The binder, a nanobody, covers a surface of antibiotic biosynthesis monooxygenase formed mainly by two helices and the loop between them. One helix offers aromatic and methionine side chains, the loop offers backbone groups for hydrogen bonding, and the other helix mixes nonpolar and acidic residues. All structures and binding outcomes described here are computed, not measured.

Target sequence: MGFVIVYRWEIRPGKESQFRQSWEALSQQYCQLYGAEAARLHRGEEQVWMAWTAWPSREQYFLAMERGVPDPEIVEAMDAAVSRRLEPEFLVLEATVE

Starting nanobody: DVQLVESGGGSVQAGGSLRLSCAASGKISSAYVMGWFRQAPGKEREGVAAGLRFNGFKYYADSVKGRFTVSLDNAENTVYLQMNSLKPEDTALYYCAAGYSTGIPVSSLEAYKYWGQGTQVTVSS

Backbone model:
């Protein structure tokens, strides 16, 4: 979990379940097929949804992304639920407290 | 049924900047990658930069990393290439491309179904 990407979205009213289900399916594929370690989805207090996604390294993330999307239909369903996508943030693990 | 139209090419001196634009005239799936390729005389067409529409991931060839920036305007179905610190070796015909890249590297020509006609970029010493 040394490399983390944070994604943020504004979700179209009434499309929250479609977004969550599509996001879960896509994230499962990244974990099972492309080496992602974990993914977590949160609904923010200001109605901006946020996902924390973890990879072993920046290199593993880039290799996965360079191969495009694992399932275009899931991506299309997820995007149809989104009104606005914010720029992702890239984070490197600095410290852990368990 | 998608047409891609590039614009913004031209001539500049080394160290200069140019911004290329590519507008799609048809509907582009949110699962598509959009990107830029270039071909210099006597060389093979090579990937320059690309972006995944759905999550904003951006790919850059090593030769342009830090100097070029790709950006996507999904609402306008437009991809841009900001080219800074241009060098004579950046001289080439630049092509816009769009398509799926499921399992195929975004730097590969095979990832792309639709292609523009190209716009010339010339960088003089």
């Amino acid at each position: 979990m040394g490399f983390v990407i944070v994604y943020r979205w504004e979700i179209r009213p009434g499309k929250e379940s479609q977004f969550r289900q599509s996001w879960e399916a896509l994230s499962q594929q990244y974990c099972q097929l492309y080496g992602a370690e974990a993914a977590r989805l949160h609904r923010g207090e200001e109605q901006v949804w946020m996902a924390w996604t973890a990879w072993p390294s920046r290199e593993q993330y880039f290799l996965a992304m360079e191969r495009g999307v694992p399932d275009p239909e899931i991506v299309e369903a997820m995007d149809a639920a989104v009104s606005r996508r914010l720029e992702p943030e890239f984070l490197v693990l600095e410290a852990t407290v368990e | 049924d998608v047409q891609l139209v590039e614009s913004g090419g031209g001539s500049v001196q080394a160290g200069g900047s140019l911004r290329l634009s590519c507008a799609a005239s048809g509907k582009i799936s949110s699962a598509y990658v959009m990107g830029w390729f270039r071909q210099a005389p006597g060389k093979e067409r090579e990937g320059v930069a690309a972006g995944l529409r759905f999550n904003g991931f951006k790919y850059y060839a090593d030769s342009v990393k830090g100097r070029f920036t790709v950006s996507l305007d999904n609402a306008e179905n437009t991809v841009y290439l900001q080219m800074n610190s241009l060098k004579p070796e950046d001289t080439a015909l630049y092509y816009c491309a769009a398509g799926y890249s499921t399992g195929i590297p975004v730097s590969s020509l095979e990832a792309y179904k639709y292609w523009g006609q190209g716009t010339q970029v010339t960088v003089s010493s």

Numbering is sequential along each chain and follows no antibody scheme. Replacements are always in the binder, and the residues they touch are always the target's. Each candidate is built on the best design so far, and its replacements are carried forward only where stated.

## Candidate 1

Met34Leu changes a CDR1 residue with no steady target contact. Phe57Met changes a CDR2 ring lying against Tyr61, Phe62, Met65 and Glu66, and Val106Trp a CDR3 residue that packs against Glu66 and hydrogen-bonds to it, backbone to backbone. The predicted outcome, relative to the starting design, is a large loss. No reliable binding pose emerges, so the responsible replacement cannot be identified.

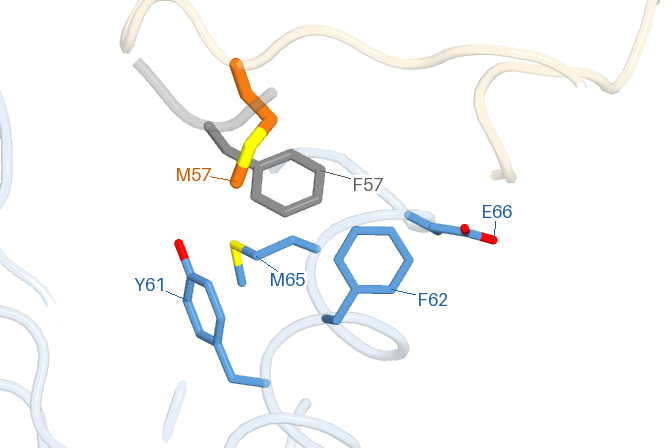
Phe57Met beside target Tyr61, Phe62, Met65 and Glu66, with the old side chain gray, the new one orange and target residues blue. Each close-up shows one of several predicted models, with close polar atoms joined by dashes; the text goes by what most predictions agree on, which may be fewer bonds.

## Candidate 2

Leu52Phe alters a CDR2 residue that grazes Met65 and Gly68. In CDR3, Tyr100Arg replaces a ring resting on Pro72, and Val106Trp again changes the Glu66 contact. Predicted binding rises, and this becomes the best design so far.

Phe52 lies against Glu66, Arg67 and Gly68, Arg100 keeps Pro72 while adding a salt bridge to Glu76, and Trp106 preserves valine's contacts. Fuller packing and a charge complementary to the acidic helix plausibly contribute, though neither is isolated. Trp106 evidently does not prevent a pose by itself.

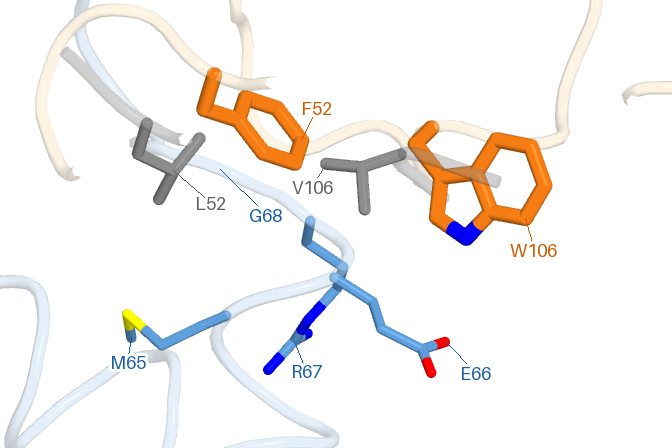
Leu52Phe and Val106Trp with target Met65, Glu66, Arg67 and Gly68.

## Candidate 3

Ser29Leu removes a CDR1 hydroxyl at a hydrogen-bonded contact with Glu76. Phe57Leu shrinks the side chain on Tyr61, Phe62 and Met65, and Ile104Gln changes a CDR3 residue that only brushes Glu66 and Arg67. Predicted affinity is far lower than that of the best design so far. The complex is too uncertain to yield contacts, but leucine's side chain cannot hydrogen-bond to a carboxylate, which may contribute.

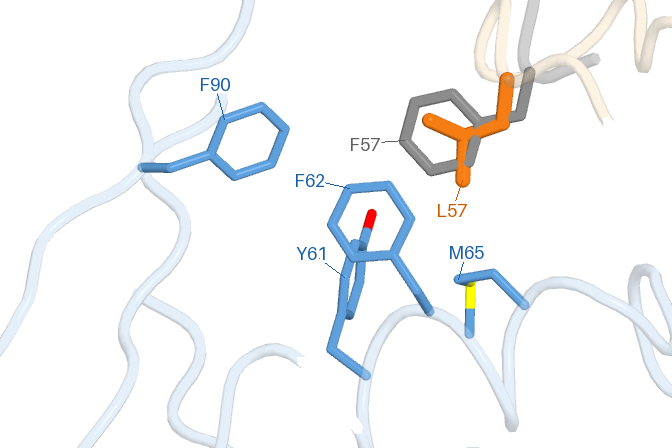
Phe57Leu with target Tyr61, Phe62, Met65 and Phe90.

## Candidate 4

Phe57Thr and Ile104Glu revisit two of those sites. Tyr59Gln replaces a CDR2 residue that hydrogen-bonds to the Phe62 backbone and rests on Met65 and Glu66. Computationally, this binder compares very unfavorably with the best design so far.

Thr57 reaches only Met65 and Gln59 only Glu66, while Glu104 forms a backbone hydrogen bond with Arg67. The two smaller polar residues probably leave the hydrophobic patch around target Tyr61 and Phe62 poorly covered.

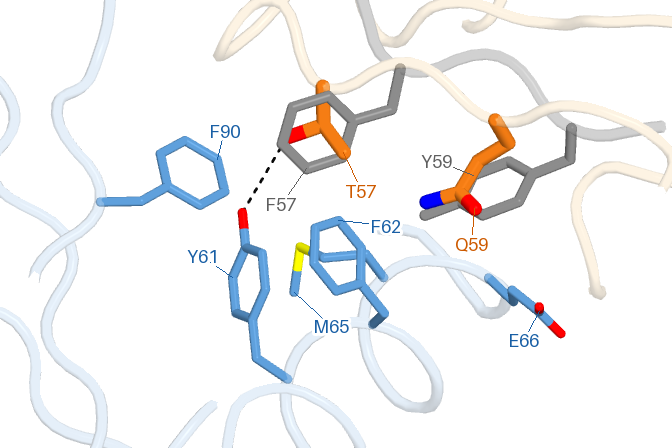
Phe57Thr and Tyr59Gln with target Tyr61, Phe62, Met65 and Glu66.

## Candidate 5

Ser29Leu again alters the Glu76 contact, and Phe57Tyr adds a hydroxyl to the ring on Tyr61, Phe62 and Met65. Phe54Thr replaces a CDR2 ring that packs against Val69 and Val75 while its backbone bonds to Arg85. Modeling suggests that the binder loses much of its affinity, and no dependable pose results. Threonine is probably too small to cover both valines, although the other replacements could be responsible.

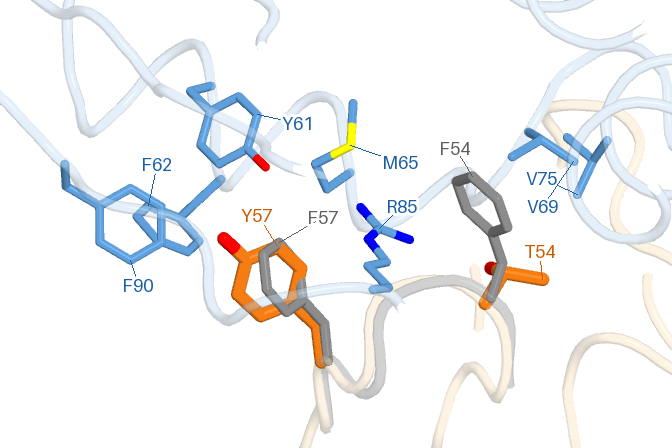
Phe57Tyr and Phe54Thr, laid onto the earlier design's pose, with target Tyr61, Phe62, Val69 and Val75.

## Candidate 6

Phe52Leu restores the original residue against Glu66, Arg67 and Gly68, and Arg100Tyr does likewise at Pro72 and Glu76. Arg53Ser changes a CDR2 residue without lasting target contact. Against the best design so far, the computed outcome is a large loss, with no trustworthy pose. The starting design docks with both Leu52 and Tyr100, so Ser53, or the combination with Trp106, may add to the cost of reverting.

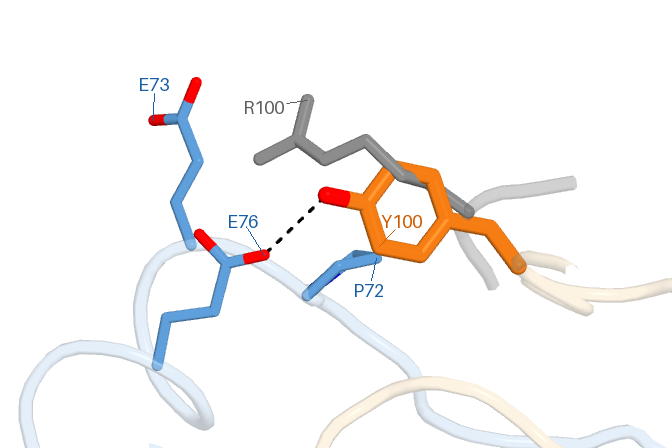
Arg100Tyr with target Pro72, Glu73 and Glu76.

## Candidate 7

Ala31Ser adds a hydroxyl to a CDR1 residue against Pro72 and Glu76. Arg100Tyr removes the charge paired with Glu76, and Trp106Val reverts the residue on Glu66. Predicted binding drops sharply.

Ser31 hydrogen-bonds to Glu76 and Val106 retains tryptophan's contacts, but Tyr100 touches only Pro72. The missing salt bridge is a likely cause, though binder Tyr59 also loses its bond to the Phe62 backbone.

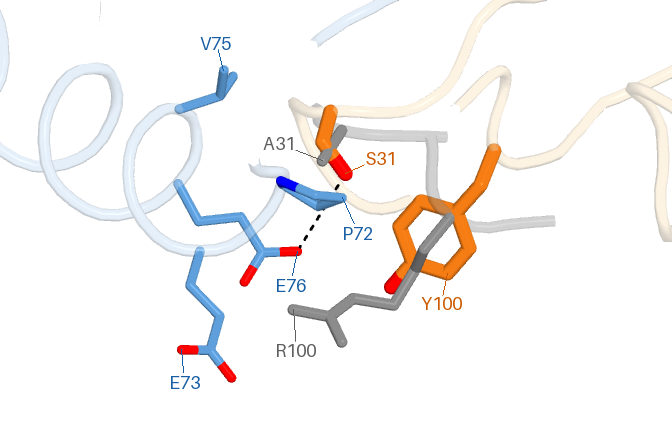
Ala31Ser and Arg100Tyr with target Pro72, Glu73, Val75 and Glu76.

## Candidate 8

Phe54Leu reduces the side chain on Val69 and Val75. In CDR3, Ser101Phe replaces a residue hydrogen-bonded to the backbones of Arg67 and Val69, and Gly103Pro one whose own backbone bonds to that of Val69. Modeled affinity is much lower than for the best design so far, and no credible pose is found. Phenylalanine lacks serine's hydroxyl and proline has no amide hydrogen, so either could disrupt pairing with the target loop.

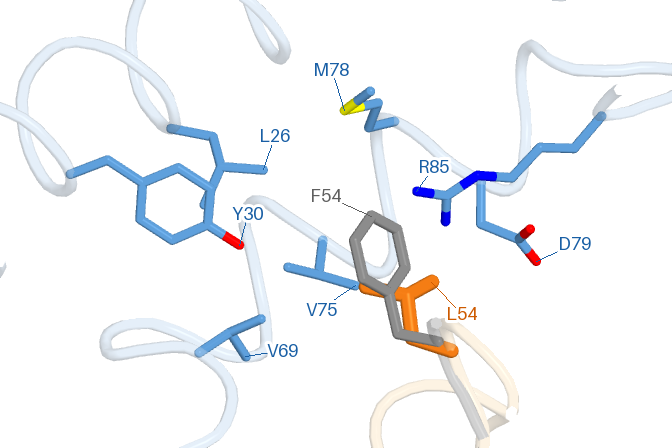
Phe54Leu, laid onto the earlier design's pose, with target Leu26, Val69, Val75 and Met78.

## Candidate 9

Phe54Val and Phe57Val replace the rings on Val69 and Val75 and on Tyr61, Phe62 and Met65, respectively. Ser101Thr adds a methyl group beside the Arg67 and Val69 backbones. In the computation, this binder fares far worse than the best design so far and has no settled pose. Short, branched valines plausibly fall short of both hydrophobic patches, and the effect of Thr101 cannot be separated.

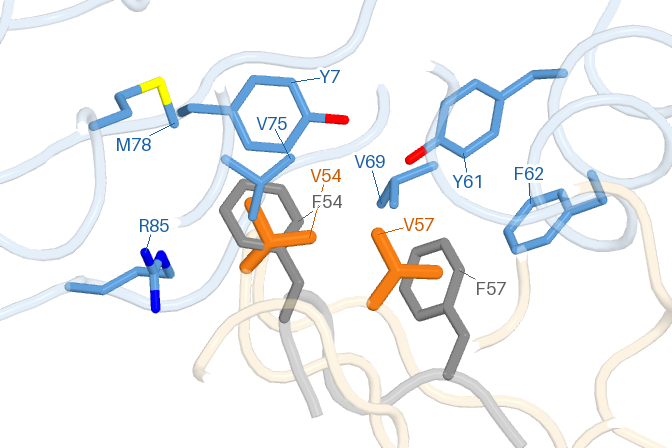
Phe54Val and Phe57Val with target Tyr61, Phe62, Val69 and Val75.

## Candidate 10

Ser30Lys lengthens a CDR1 residue hydrogen-bonded to Asp79, and Ala31Thr enlarges the one against Pro72 and Glu76. Tyr59Ala removes the ring contacting Phe62, Met65 and Glu66. Modeling indicates a large loss of affinity, without a reliable pose. Lysine might suit an aspartate, but lost packing at binder position 59 or crowding in CDR1 may outweigh any attraction.

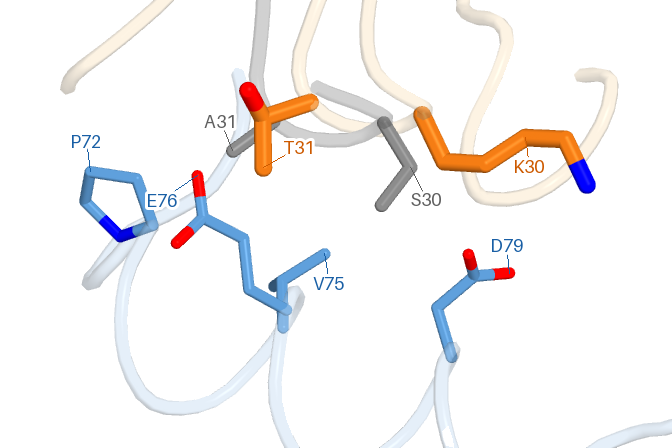
Ala31Thr and Ser30Lys with target Pro72, Val75, Glu76 and Asp79.

## Candidate 11

Phe52Asn replaces the ring on Glu66, Arg67 and Gly68, and Tyr59Glu the ring on Met65 and Glu66. Pro105Ala changes a CDR3 residue resting against Arg67. The predicted result, relative to the best design so far, is a heavy loss, and the binder's placement is uncertain. Two aromatic surfaces are gone, and the new carboxylate may be repelled by target Glu66.

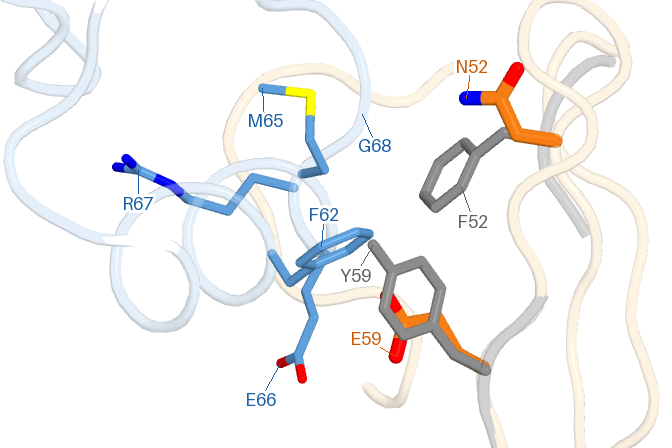
Phe52Asn and Tyr59Glu, laid onto the earlier design's pose, with target Phe62, Met65, Glu66 and Arg67.

## Candidate 12

Phe52Met puts a flexible chain in place of the ring on Glu66, Arg67 and Gly68. Arg100Tyr again removes the charge facing Glu76, and Ile104Lys changes a marginal contact with Glu66 and Arg67. Computed binding falls steeply.

Met52 touches only Gly68 and Val69, Lys104 remains peripheral, and Tyr100 rests on Pro72 and hydrogen-bonds to Glu76. That neutral bond may be a poor substitute for a salt bridge, and methionine seems to cover the helix end less well.

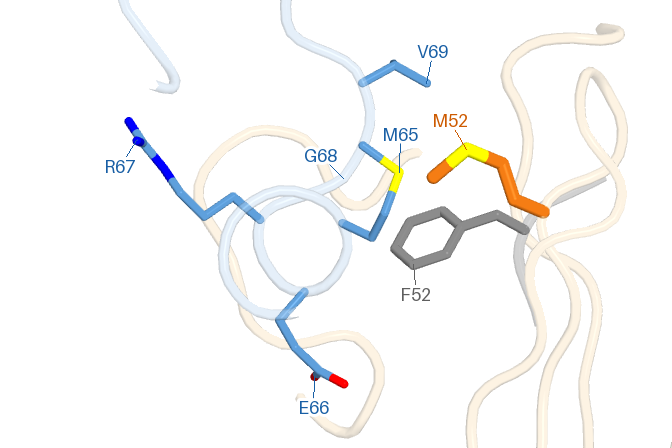
Phe52Met with target Glu66, Arg67, Gly68 and Val69.

## Candidate 13

Phe57Met changes the ring on Tyr61, Phe62 and Met65, and Ser107Tyr a CDR3 residue with no steady target contact. Predicted affinity is higher than that of the best design so far, and both replacements are carried forward.

Met57 keeps Tyr61 and Phe62, Tyr107 just brushes Glu66, and binder Tyr59 gains a hydrogen bond to the Glu66 backbone. These small shifts do not clearly explain the gain. Long, unbranched methionine can evidently fit this aromatic patch, which points to Met34Leu or the combination as the problem in candidate 1.

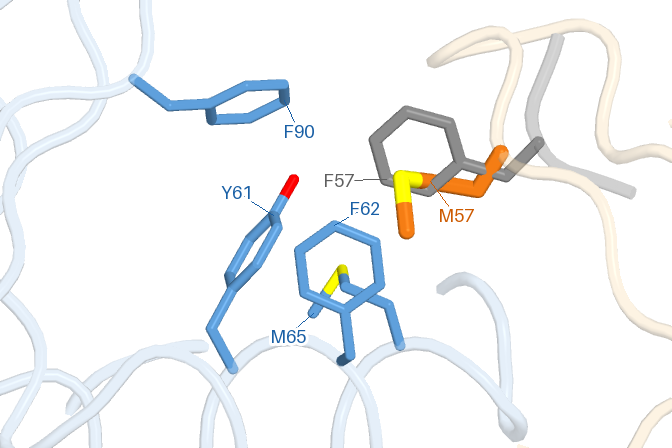
Phe57Met with target Tyr61, Phe62, Met65 and Phe90.

## Candidate 14

Tyr59Phe removes the hydroxyl from a residue that packs against Met65 and Glu66 and bonds to the Phe62 and Glu66 backbones. Ile104Tyr enlarges the side chain grazing Glu66 and Arg67. Computationally, this binder is comparable to the best design so far, which stays in place.

Phe59 keeps the packing without the hydrogen bonds, and Tyr104 still makes little contact. The ring at position 59 therefore appears to matter more than its hydroxyl.

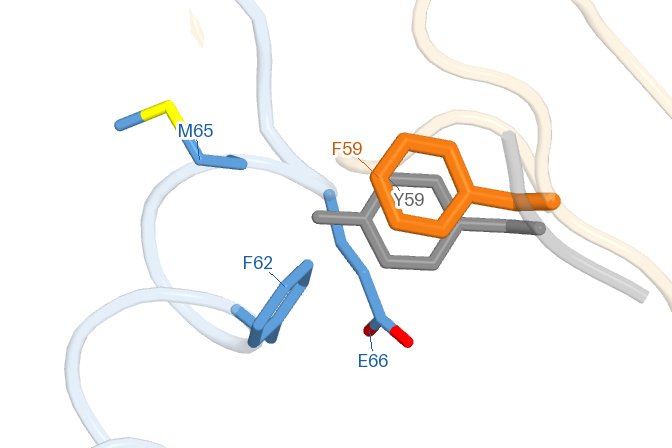
Tyr59Phe with target Phe62, Met65 and Glu66.

## Candidate 15

Ala31Ser alters the residue against Pro72, Val75 and Glu76. Lys58Thr in CDR2 and Lys113Glu in CDR3 replace lysines that have no steady target contact in this design. Modeling suggests that the binder gains affinity, and all three are carried forward.

Ser31 gives up Val75 but hydrogen-bonds to Glu76, Thr58 grazes Phe62, and Glu113 stays clear of the target. The added bond may help, although the lysine replacements could act indirectly. Ser31 makes the same bond in candidate 7, so it apparently cannot offset the reversions there.

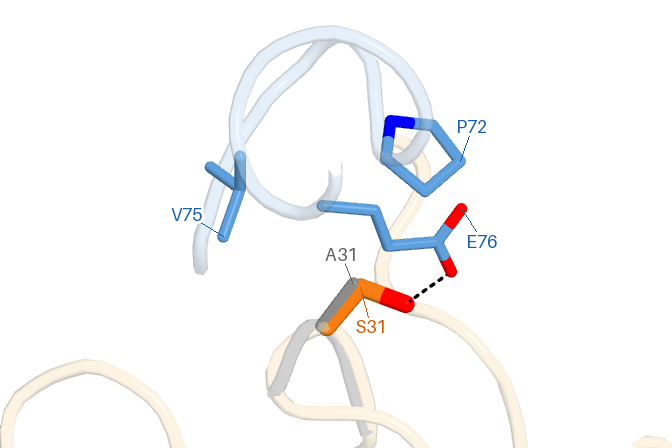
Ala31Ser with target Pro72, Val75 and Glu76.

## Candidate 16

Phe52Ile substitutes a branched chain for the ring on Glu66, Arg67 and Gly68, and Tyr107Ser reverts a light contact with Glu66. Compared with the best design so far, the modeled outcome is a large loss, with no dependable pose. Earlier designs dock with Ser107, so the missing flat ring at position 52 is the likelier cause.

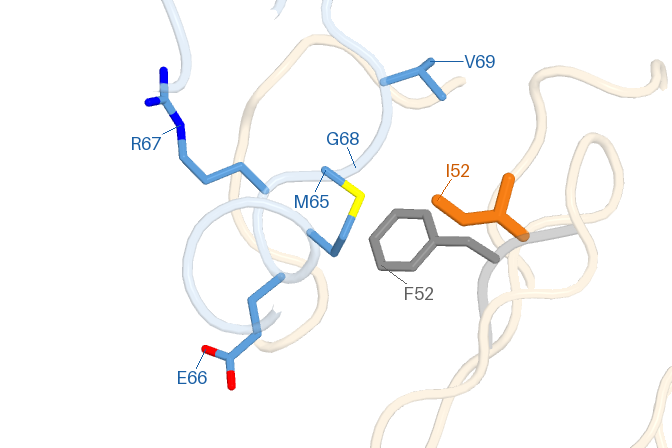
Phe52Ile with target Glu66, Arg67, Gly68 and Val69.

## Candidate 17

Tyr59Ile replaces the ring contacting Phe62, Met65 and Glu66. Ser101Ala removes the hydroxyl from a residue bonded to the Val69 backbone, and Gly103Asp adds a side chain where the binder's backbone pairs with Arg67 and Val69. Predicted binding drops greatly, and no reliable pose remains. Aspartate may crowd this close approach, though losing the ring or the hydroxyl could also account for the result.

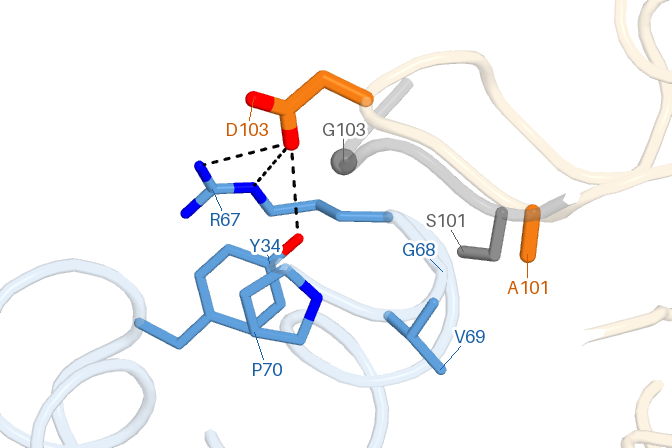
Gly103Asp and Ser101Ala with target Arg67, Gly68, Val69 and Pro70.

## What the predictions favor

The best design overall is candidate 15, which carries Ala31Ser, Leu52Phe, Phe57Met, Lys58Thr, Tyr100Arg, Val106Trp, Ser107Tyr and Lys113Glu. It is predicted to bind far better than the starting design, with a confidently modeled interface.

Final sequence: DVQLVESGGGSVQAGGSLRLSCAASGKISSSYVMGWFRQAPGKEREGVAAGFRFNGMTYYADSVKGRFTVSLDNAENTVYLQMNSLKPEDTALYYCAAGRSTGIPWYSLEAYEYWGQGTQVTVSS

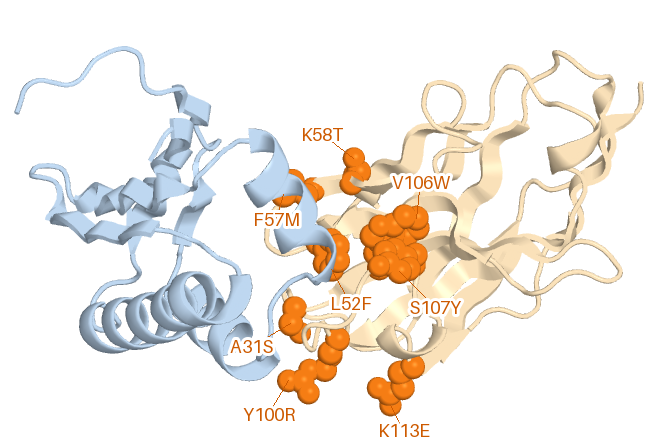
The final complex, with the target pale blue, the binder pale orange and side chains that differ from the start shown as orange spheres.

Because replacements are made in groups, each preference is an inference. On the target's acidic helix, the predictions favor small binder residues at 29 to 31, with serines 29 and 31 hydrogen-bonding to Glu76, and Arg100 resting on Pro72 while pairing with Glu73 and Glu76.

Across the nonpolar surface, they favor large hydrophobic side chains in CDR2: Phe52 over target residues 66 to 68, Phe54 on Met65, Val69 and Val75, methionine or phenylalanine at 57 against Tyr61 and Phe62, and an aromatic ring at 59 on Met65 and Glu66. In CDR3, they favor keeping Ser101, Thr102, Gly103 and Trp106, which hydrogen-bond to the target backbone between Glu66 and Val69. Binder position 104 contributes little packing and tolerates tyrosine.

The changes to avoid, judging from candidates with large predicted losses, are nonaromatic residues at binder positions 52, 54 and 59, short or branched ones at 57, bulkier ones at 29 to 31, tyrosine in place of Arg100, and replacement of Ser101 or Gly103.